# Antibody replacements against a gliding motility-associated protein

The target is a gliding motility-associated C-terminal domain-containing protein from unclassified Bacteroidota.

Target sequence: MDEDVRVTICPTTLFVPNAFTPNGDGLNDVFKPVGIRVSDYRFQVYDKWGKLSFDTNNFDEGWQGAEYPADVYYYWITYTDSDGGSQSQKGTVQLLR

Starting antibody Fv, numbered sequentially along each chain: VH: QVQLVESGGGVAQPGRSLRLSCAASGFTFSSTDMHWVRQAPGKGLEWVAGIYGNPSYIYYTDSVKGRFTISRDNSRSTLYLDINSLRAEDTAVYYCARDELKTPGDSFDLWGLGTLVTVSS VL: DIQVTQSPSSLSAFVGDRVTITCRASQGLVSFLNWYQQKPGRAPKLLISSVSNLERGVPSRFTASGSGTHFTLTISSLQPEDFATYYCQQGSFFSPFAFGGGTKVDIK

Predicted starting complex, target first:
């Protein structure tokens, strides 16, 4: 009867903020996706010149942007959702100081 | 077999509307970003609109903004382009195109054969 | 908006010739530059992604390079099947995904 229990399984969710303020005040200091049930995760951030600024496969790790100027940055995320489907997201994030 | 098939083209009068469809098969449609690219007869390629899979971001080229609507139905693996207020300059072959998402930039790795829209005055 | 321009608009060459097509970007932000081949009456085909990455199944006589605002596609030894129009395309998110005007290659 394992399949009947699976009706209660929550699907993958993933939200990506559009800005962060890495100024050390404890609010929005780290840029990372927020969500649940994400596997095979890769998260990359690029500057406006296409240079890699951050790269991780650890969902709990975020980009602190410590030595990077205030600017618009590009992110790329790949992951496997709860149904085993391959997913990708890309967009922009504003680094504010 | 991995493919994209466009339909819905035809001859229309200026100011009328058309819906283009693009049926996808052989890959997981919901996880891909999809685009429309058009080509006027004897001219080059022009990107028209894009819709990302998740989260859904929608982008248009300036010349079609407000007149065209891109949409997708992931349960039917189908991409749409609703073309309203047709103009003579909209005459083109319309291709649907897939971004494979293997690179951080947008590249179009799979294309349909195109569907012709002719706007006759 | 980032615009890309190609040169030449057309060329004719013999089988075996080395052919070079140039793409210039209006800003140095086009690190996501792609190249396509389109034969008459057919859909475009992606040849090269991300400046220099050769797509699967594309012959090794096609190479590409570039940085900043200048990018090139080279065919080291032109073959009869290379008769086509070639397009560059910028892939950066913050600007429309502009294509170059195309370069028509005729084989003599």
């Amino acid at each position: 009867m394992d399949e009947d229990v699976r009706v209660t399984i929550c699907p993958t969710t993933l939200f990506v903020p559009n800005a962060f303020t890495p100024n050390g005040d404890g609010l929005n200091d780290v840029f990372k996706p927020v969500g649940i049930r994400v596997s095979d995760y890769r998260f990359q951030v690029y500057d406006k010149w296409g240079k890699l600024s951050f790269d991780t496969n650890n969902f709990d790790e975020g980009w602190q942007g410590a030595e990077y100027p205030a600017d618009v940055y590009y992110y790329w995320i790949t992951y496997t959702d709860s149904d085993g489907g391959s997913q990708s997201q890309k967009g922009t994030v504003q680094l504010l100081r | 077999q991995v493919q994209l098939v466009e339909s819905g083209g035809g001859v229309a009068q200026p100011g009328r509307s058309l819906r283009l469809s693009c049926a996808a098969s052989g890959f997981t449609f919901s996880s891909t970003d999809m685009h429309w690219v058009r080509q006027a007869p004897g001219k080059g390629l022009e990107w028209v609109a894009g819709i990302y899979g998740n989260p859904s971001y929608i982008y248009y080229t300036d010349s079609v903004k407000g007149r065209f609507t891109i949409s997708r139905d992931n349960s039917r693996s189908t991409l749409y382009l609703d073309i309203n207020s047709l103009r003579a300059e909209d005459t083109a072959v319309y291709y649907c195109a897939r971004d494979e998402l293997k690179t951080p930039g947008d590249s179009f790795d799979l294309w349909g054969l195109g569907t012709l829209v002719t706007v006759s005055s | 908006d980032i615009q890309v321009t190609q040169s030449p608009s057309s060329l004719s060459a013999f089988v075996g010739d080395r052919v070079t097509i140039t793409c210039r970007a209006s800003q140095g932000l086009v690190s996501f530059l792609n190249w396509y081949q389109q034969k008459p009456g057919r859909a475009p085909k992606l040849l090269i992604s991300s400046v220099s990455n050769l797509e699967r199944g594309v012959p090794s006589r096609f190479t590409a390079s570039g940085s900043g605002t200048h990018f090139t596609l080279t065919i080291s030894s032109l073959q009869p099947e290379d008769f086509a129009t070639y397009y560059c395309q910028q892939g950066s998110f913050f600007s429309p995904f502009a294509f170059g005007g195309g370069t028509k290659v005729d084989i003599k």

Every structure and outcome here is computed, and none has been confirmed by experiment.

## 1. Heavy-chain Pro104

Glutamine replaces heavy-chain Pro104, which rests against target Tyr46 and Trp76. Under this replacement, predicted binding is worse than for the starting design, which remains the running best. The mutant cannot be placed reliably on the target. Proline probably suits these aromatics because its ring is nonpolar and stiffens the loop.

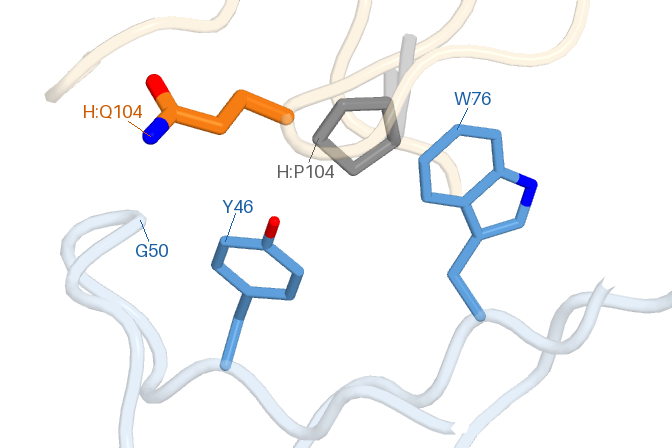
Glutamine (orange) in place of heavy-chain Pro104 (gray), overlaid on the earlier pose near target Tyr46 and Trp76 (blue). Here and below, any dashes link polar atoms that lie close in one sampled model; only those that persist from model to model count as bonds in the text.

## 2. Heavy-chain Asp33

Leucine replaces heavy-chain Asp33, which grazes target Lys90. The mutant's affinity is estimated to be lower than that of the running best. No dependable pose emerges. Even with little direct contact, a negative charge may help accommodate the lysine.

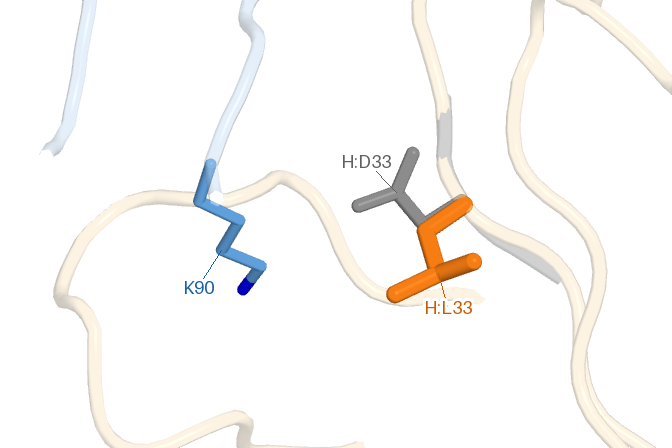
Leucine in place of heavy-chain Asp33, overlaid on the earlier pose near target Lys90.

## 3. Heavy-chain Leu101

Histidine replaces heavy-chain Leu101, which lies against target Ser88. With histidine, the antibody likely ranks below the running best as a binder. Its placement is uncertain, but a flat, polar ring may fit here less well than an aliphatic side chain.

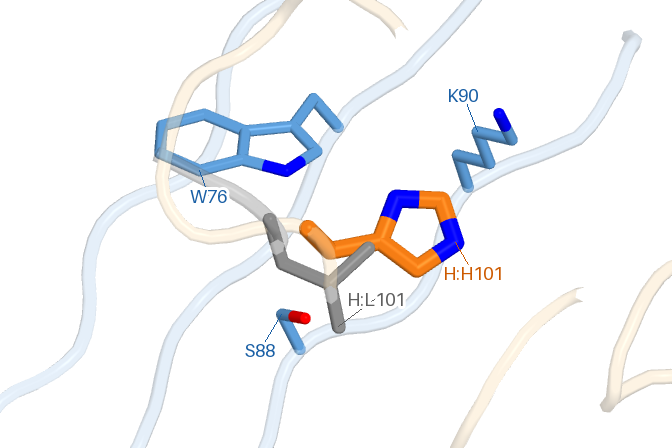
Histidine in place of heavy-chain Leu101, with target Trp76, Ser88 and Lys90.

## 4. Heavy-chain Lys102

Asparagine replaces heavy-chain Lys102, which brushes target Trp76. Under this replacement, modelled binding is essentially unaffected, and the running best stands. The asparagine's backbone hydrogen-bonds to target Ser88, while heavy-chain Leu101 stops packing there. The gain and loss may cancel.

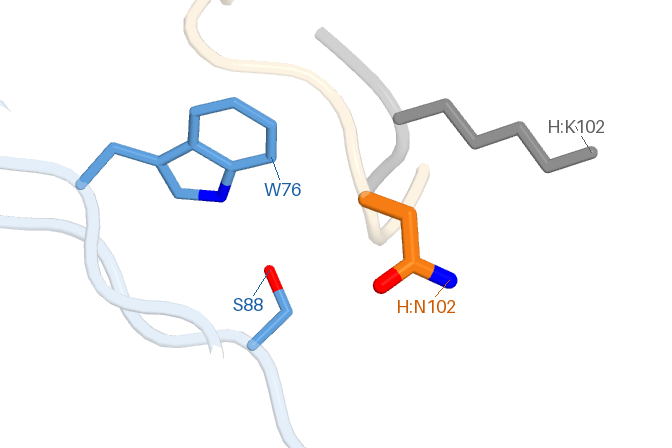
Asparagine in place of heavy-chain Lys102, with target Trp76 and Ser88.

## 5. Heavy-chain Asp99, light-chain Leu29 and Phe94

Tyrosine replaces heavy-chain Asp99, which forms a salt bridge with target Lys90. Isoleucine replaces light-chain Leu29, at the edge of target Trp49, and leucine replaces light-chain Phe94, which lies against target Tyr74. This mutant's estimated affinity is lower than that of the running best. Its pose is unresolved. Losing either the charge pair or the aromatic contact could be responsible.

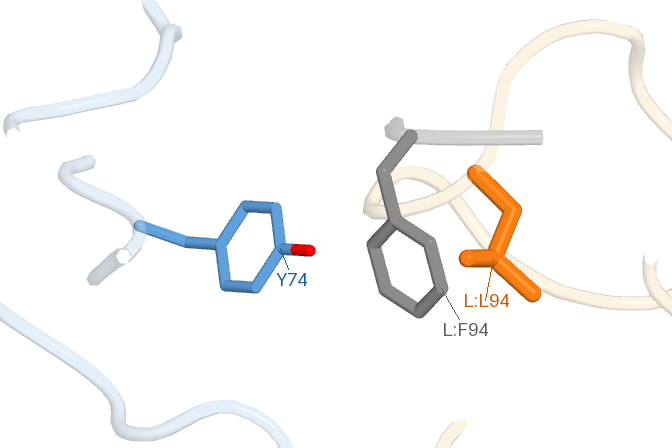
Leucine in place of light-chain Phe94, overlaid on the earlier pose near target Tyr74.

## 6. Heavy-chain Gly53

Glutamine replaces heavy-chain Gly53, which has no stable target contact. With glutamine, the antibody likely ranks higher as a binder, and it becomes the running best.

The glutamine only skims target Gln87, Ser88 and Gln89. However, heavy-chain Ser31 now hydrogen-bonds to target Gln87, and heavy-chain Tyr57 lies against target Thr92 and hydrogen-bonds to its backbone. The benefit may be indirect, with the loop settling better along this strand.

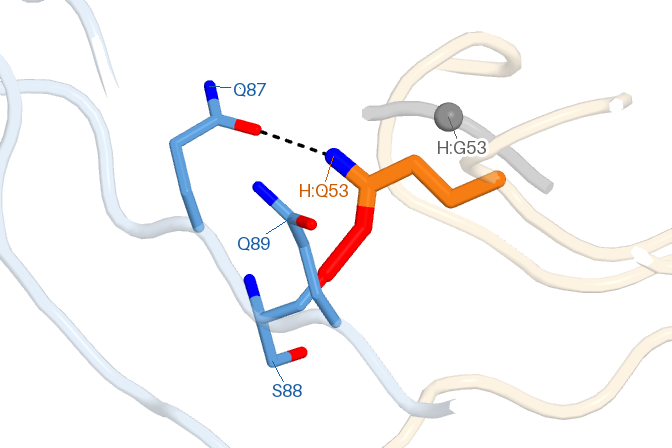
Glutamine in place of heavy-chain Gly53, with target Gln87, Ser88 and Gln89.

## 7. Heavy-chain Leu101

Isoleucine replaces heavy-chain Leu101, which now touches target Ser88 and Lys90. Under this replacement, predicted binding is better, and the mutant becomes the running best.

Isoleucine fits against target Ser88, Gln89 and Lys90, and its backbone hydrogen-bonds to target Trp76 and Ser88. Heavy-chain Gln53 gains packing with target Gln89, light-chain Leu29 with target Trp49, and light-chain Phe93 with target Tyr46, although light-chain Phe32 leaves target Gly50. Isoleucine branches close to the backbone and favors an extended conformation, which may align the loop with the target's strands while keeping the position nonpolar.

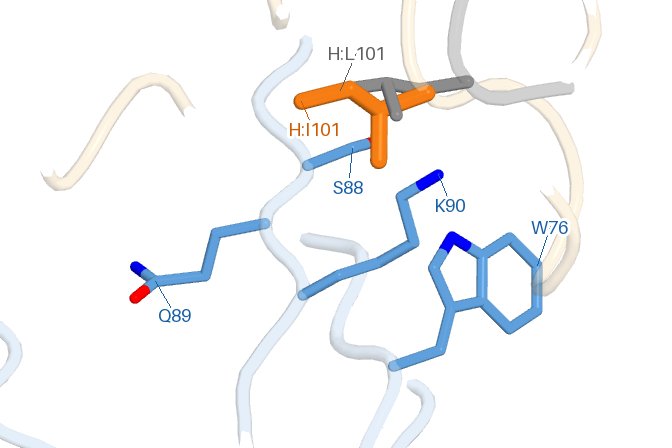
Isoleucine in place of heavy-chain Leu101, with target Trp76, Ser88, Gln89 and Lys90.

## 8. Heavy-chain Tyr59, Glu100 and Ile101

Phenylalanine replaces heavy-chain Tyr59 and arginine replaces heavy-chain Glu100, which lightly touch target Thr92 and Ser88, respectively. Glutamate replaces heavy-chain Ile101, with its packing and backbone hydrogen bonds. The mutant's affinity is estimated to fall below that of the running best.

Heavy-chain Phe59 and Glu101 hold no lasting contact, and Arg100 just reaches target Lys90. Heavy-chain Lys102 settles against target Ser86, while light-chain Leu29 leaves target Trp49. Losing the isoleucine is a plausible cause, though a positive charge near the target lysine may also hurt.

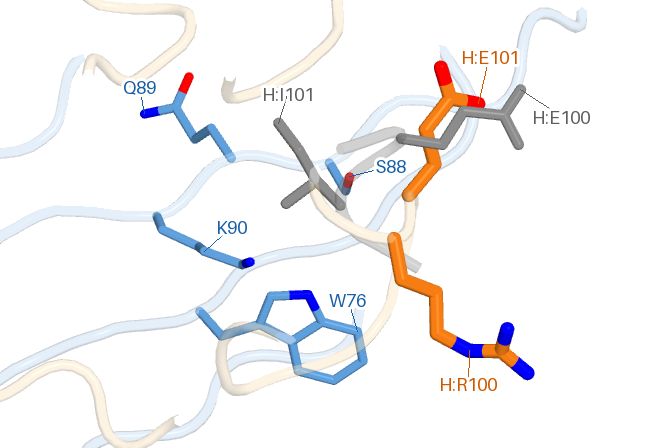
Glutamate and arginine in place of heavy-chain Ile101 and Glu100, with target Trp76, Ser88, Gln89 and Lys90.

## 9. Heavy-chain Asp106, light-chain Leu29 and Phe93

Proline replaces heavy-chain Asp106, a salt-bridge partner of target Lys90. Isoleucine replaces light-chain Leu29, against target Trp49, and glutamine replaces light-chain Phe93, against target Tyr46 and Tyr74. With these replacements, the antibody likely ranks far below the running best as a binder. No reliable pose is found. A charge pair and an aromatic ring disappear together, so their costs cannot be separated.

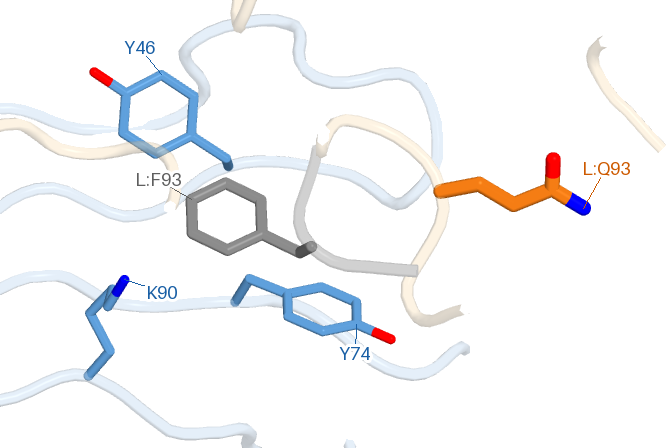
Glutamine in place of light-chain Phe93, overlaid on the earlier pose near target Tyr46, Tyr74 and Lys90.

## 10. Heavy-chain Tyr57 and Pro104, light-chain Phe93

Histidine replaces heavy-chain Tyr57, which covers target Gly91 and Thr92 and hydrogen-bonds to the latter's backbone. Glutamate replaces heavy-chain Pro104, against target Tyr46 and Trp76, and tyrosine replaces light-chain Phe93, against target Tyr46 and Tyr74. Under these replacements, predicted binding is far worse. The pose is uncertain. The result fits the earlier cost of a polar residue at heavy-chain position 104, but does not show whether either new ring is tolerated.

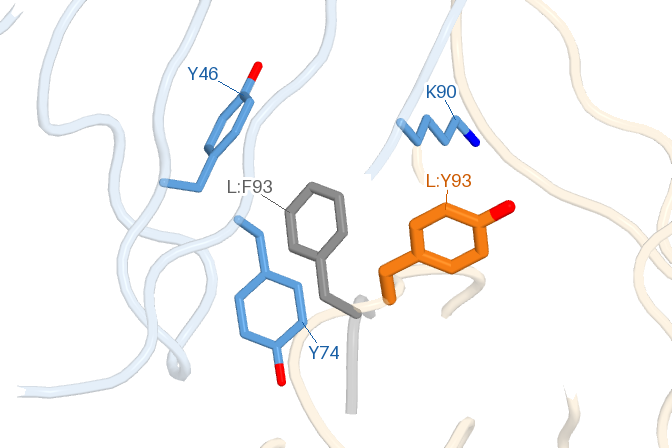
Tyrosine in place of light-chain Phe93, with target Tyr46, Tyr74 and Lys90.

## 11. Heavy-chain Ser31, light-chain Val30 and Ser92

Asparagine replaces heavy-chain Ser31, which hydrogen-bonds to target Gln87. Serine replaces light-chain Val30 and leucine replaces light-chain Ser92, neither of which holds a steady contact. The mutant's estimated affinity is higher, making it the running best.

Heavy-chain Asn31 only brushes target Ser86, Gln87 and Ser88. Light-chain Ser30 nestles against target Gly50 and hydrogen-bonds to its backbone, and light-chain Leu92 lies against target Trp49. Light-chain Phe32 returns to target Gly50 and heavy-chain Tyr57 adds a hydrogen bond to target Thr92, while heavy-chain Gln53 and light-chain Leu29 lose their packing. A better grip on the target's Trp49–Gly50 loop may explain the gain, though no single replacement can be credited.

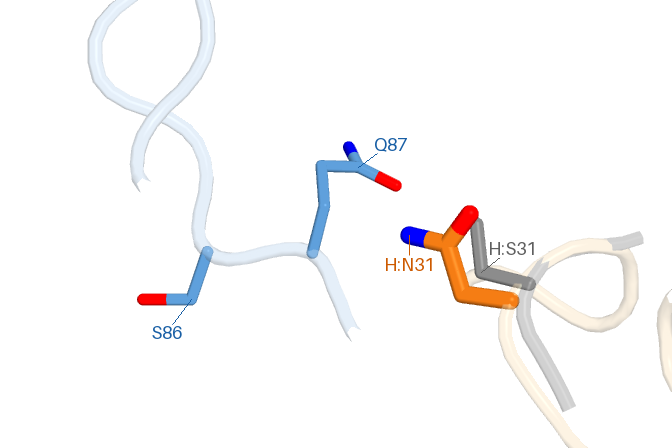
Asparagine in place of heavy-chain Ser31, with target Ser86 and Gln87.

## 12. Heavy-chain Ser56 and Glu100, light-chain Phe93

Asparagine replaces heavy-chain Ser56, which has no regular contact. Aspartate replaces both heavy-chain Glu100, which grazes target Ser88, and light-chain Phe93, against target Tyr46 and Tyr74. With these replacements, the antibody likely ranks far below the running best as a binder. It cannot be positioned with confidence. The phenylalanine had the most contact to lose, making its removal the main suspect.

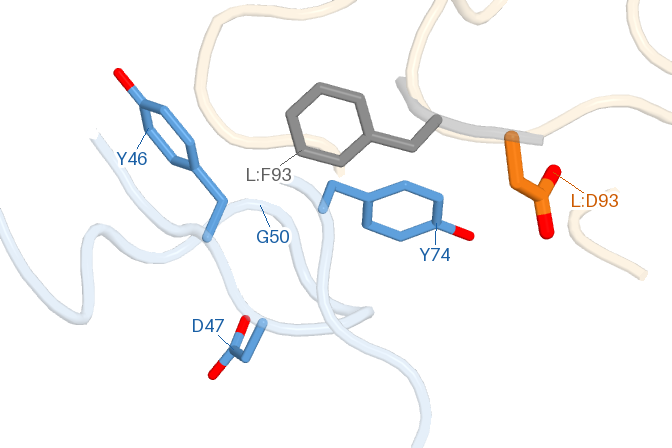
Aspartate in place of light-chain Phe93, with target Tyr46, Asp47 and Tyr74.

## 13. Light-chain Phe93

Aspartate replaces light-chain Phe93 alone, the partner of target Tyr46 and Tyr74. Under this replacement, modelled binding is worse. The aspartate finds no stable partner. Heavy-chain Tyr57 loses a hydrogen bond to target Thr92, and light-chain Ser30 and Phe94 stop packing against target Gly50 and Thr92, respectively. A short, charged side chain probably cannot cover the tyrosines, and neighboring contacts seem to loosen as a result.

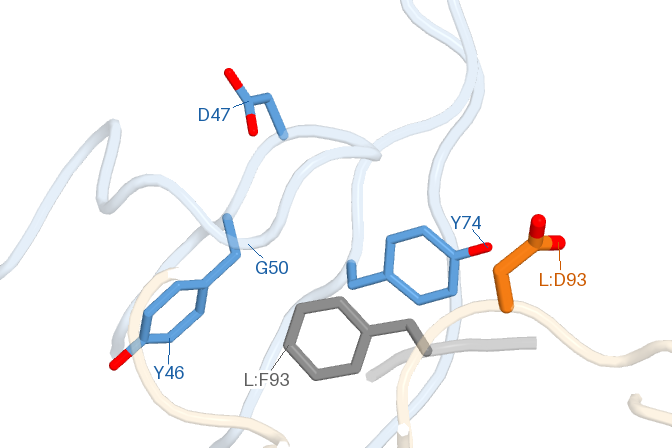
Aspartate in place of light-chain Phe93, with target Tyr46, Gly50 and Tyr74.

## 14. Heavy-chain Tyr52, light-chain Ser31 and Phe93

Asparagine replaces both heavy-chain Tyr52, which skims target Lys90, and light-chain Ser31, which lacks a steady contact. Aspartate again replaces light-chain Phe93 beside the target tyrosines. The mutant's affinity is estimated to be far lower than that of the running best. No trustworthy pose results. The drop exceeds that for aspartate alone, suggesting a further cost from one or both asparagines.

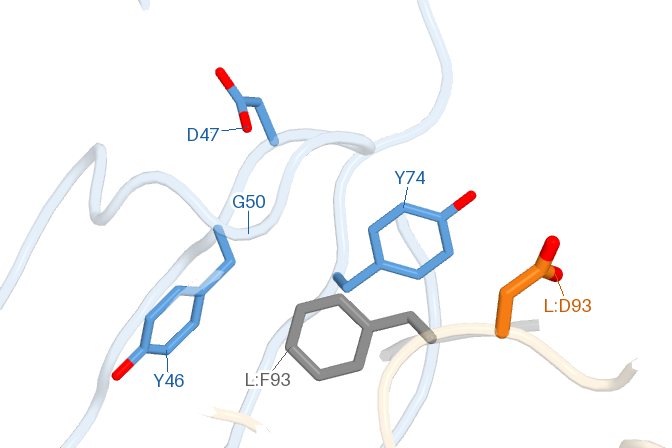
Aspartate in place of light-chain Phe93, overlaid on the earlier pose near target Tyr46 and Tyr74.

## 15. Light-chain Ser30

Leucine replaces light-chain Ser30, which touches target Gly50 and hydrogen-bonds to its backbone. With leucine, the antibody likely ranks below the running best as a binder. Leucine contacts target Gly50 and Lys51 but, like the original valine, has no hydroxyl. The extra packing apparently does not repay the lost hydrogen bond.

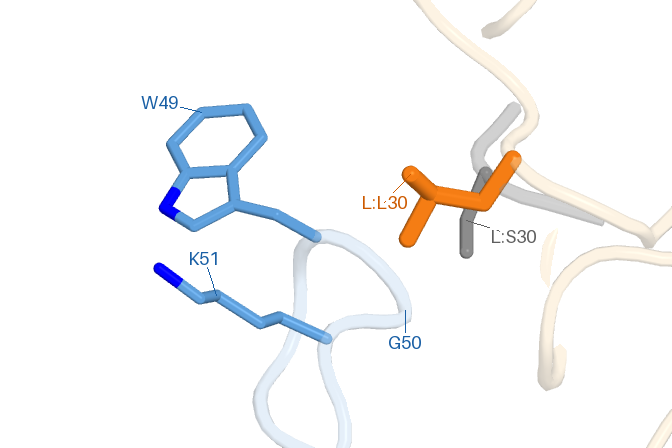
Leucine in place of light-chain Ser30, with target Trp49, Gly50 and Lys51.

## 16. Light-chain Glu55

Glutamine replaces light-chain Glu55, which makes no consistent target contact. Under this replacement, predicted binding is worse. Glutamine makes none either, yet heavy-chain Ile101 loses its packing against target Gln89 and Lys90, and the backbone hydrogen bond to target Trp76 passes from Ile101 to heavy-chain Thr103. The contacts do not explain how the effect reaches this loop.

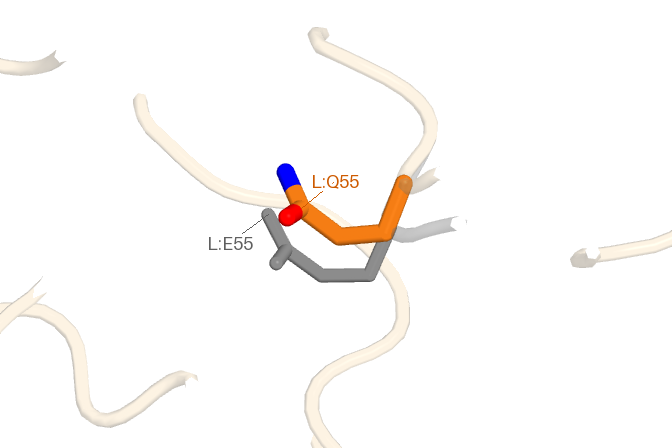
Glutamine in place of light-chain Glu55, with no target residue near enough to draw.

## 17. Heavy-chain Lys102, light-chain Phe93 and Pro96

Aspartate replaces both heavy-chain Lys102, which brushes target Trp76, and light-chain Phe93, against target Tyr46 and Tyr74. Serine replaces light-chain Pro96, which has no stable contact. The mutant's estimated affinity is far lower than that of the running best.

Heavy-chain Asp102 and light-chain Asp93 only graze target Trp76 and Tyr74, respectively, and light-chain Ser96 remains unengaged. Light-chain Leu92 gains target Gly50 and Tyr74, and heavy-chain Tyr57 trades a hydrogen bond to target Thr92 for one to Tyr75. Heavy-chain Asp33 loses a salt bridge with target Lys90, and heavy-chain Ile101 leaves target Gln89. The other replacements probably compound the loss of the phenylalanine.

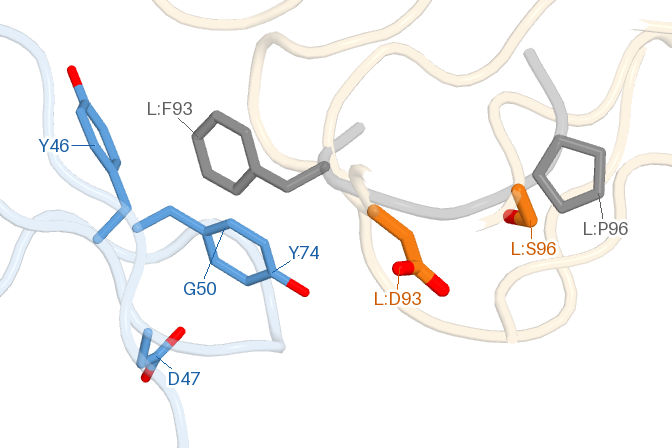
Aspartate and serine in place of light-chain Phe93 and Pro96, with target Tyr46, Gly50 and Tyr74.

## What the predictions favor

The best design is mutant 11, carrying heavy-chain Asn31, Gln53 and Ile101 and light-chain Ser30 and Leu92. It is predicted to bind far better than the starting design, with moderate confidence in the interface.

Final sequence: VH: QVQLVESGGGVAQPGRSLRLSCAASGFTFSNTDMHWVRQAPGKGLEWVAGIYQNPSYIYYTDSVKGRFTISRDNSRSTLYLDINSLRAEDTAVYYCARDEIKTPGDSFDLWGLGTLVTVSS VL: DIQVTQSPSSLSAFVGDRVTITCRASQGLSSFLNWYQQKPGRAPKLLISSVSNLERGVPSRFTASGSGTHFTLTISSLQPEDFATYYCQQGLFFSPFAFGGGTKVDIK

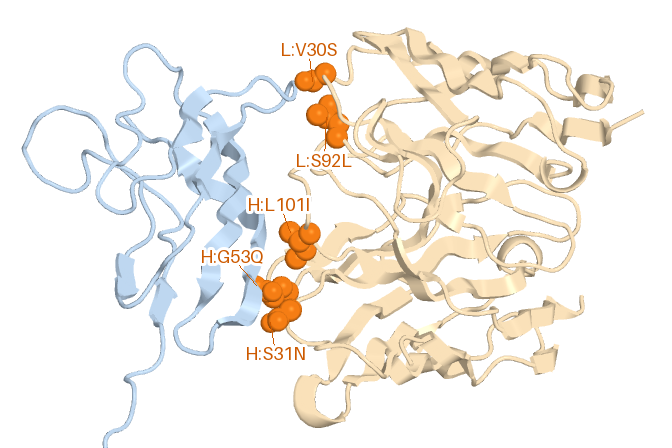
The final complex, with the target pale blue, the antibody pale orange and the replaced side chains as orange spheres.

The predictions favor negative charge around target Lys90, supplied by heavy-chain Asp33, Asp99 and Asp106. Along the target's Ser88–Thr92 strand, they favor branched, nonpolar Ile101 in the heavy chain, with hydrogen bonds from heavy-chain Gln53, Tyr57 and the Gly105 backbone.

Target Tyr46, Tyr74 and Trp76 appear to need nonpolar rings, here heavy-chain Pro104 and light-chain Phe32, Phe93 and Phe94. The nearby loop seems to suit a small hydrogen-bond donor, light-chain Ser30, at target Gly50 and a hydrophobic partner, light-chain Leu92, at target Trp49.

The predictions disfavor removing the aspartates, putting polar or charged side chains at heavy-chain positions 101 and 104 or aspartate at light-chain position 93, and trading the hydroxyl of light-chain Ser30 for bulk. They also favor keeping light-chain Glu55, despite its lack of direct contact.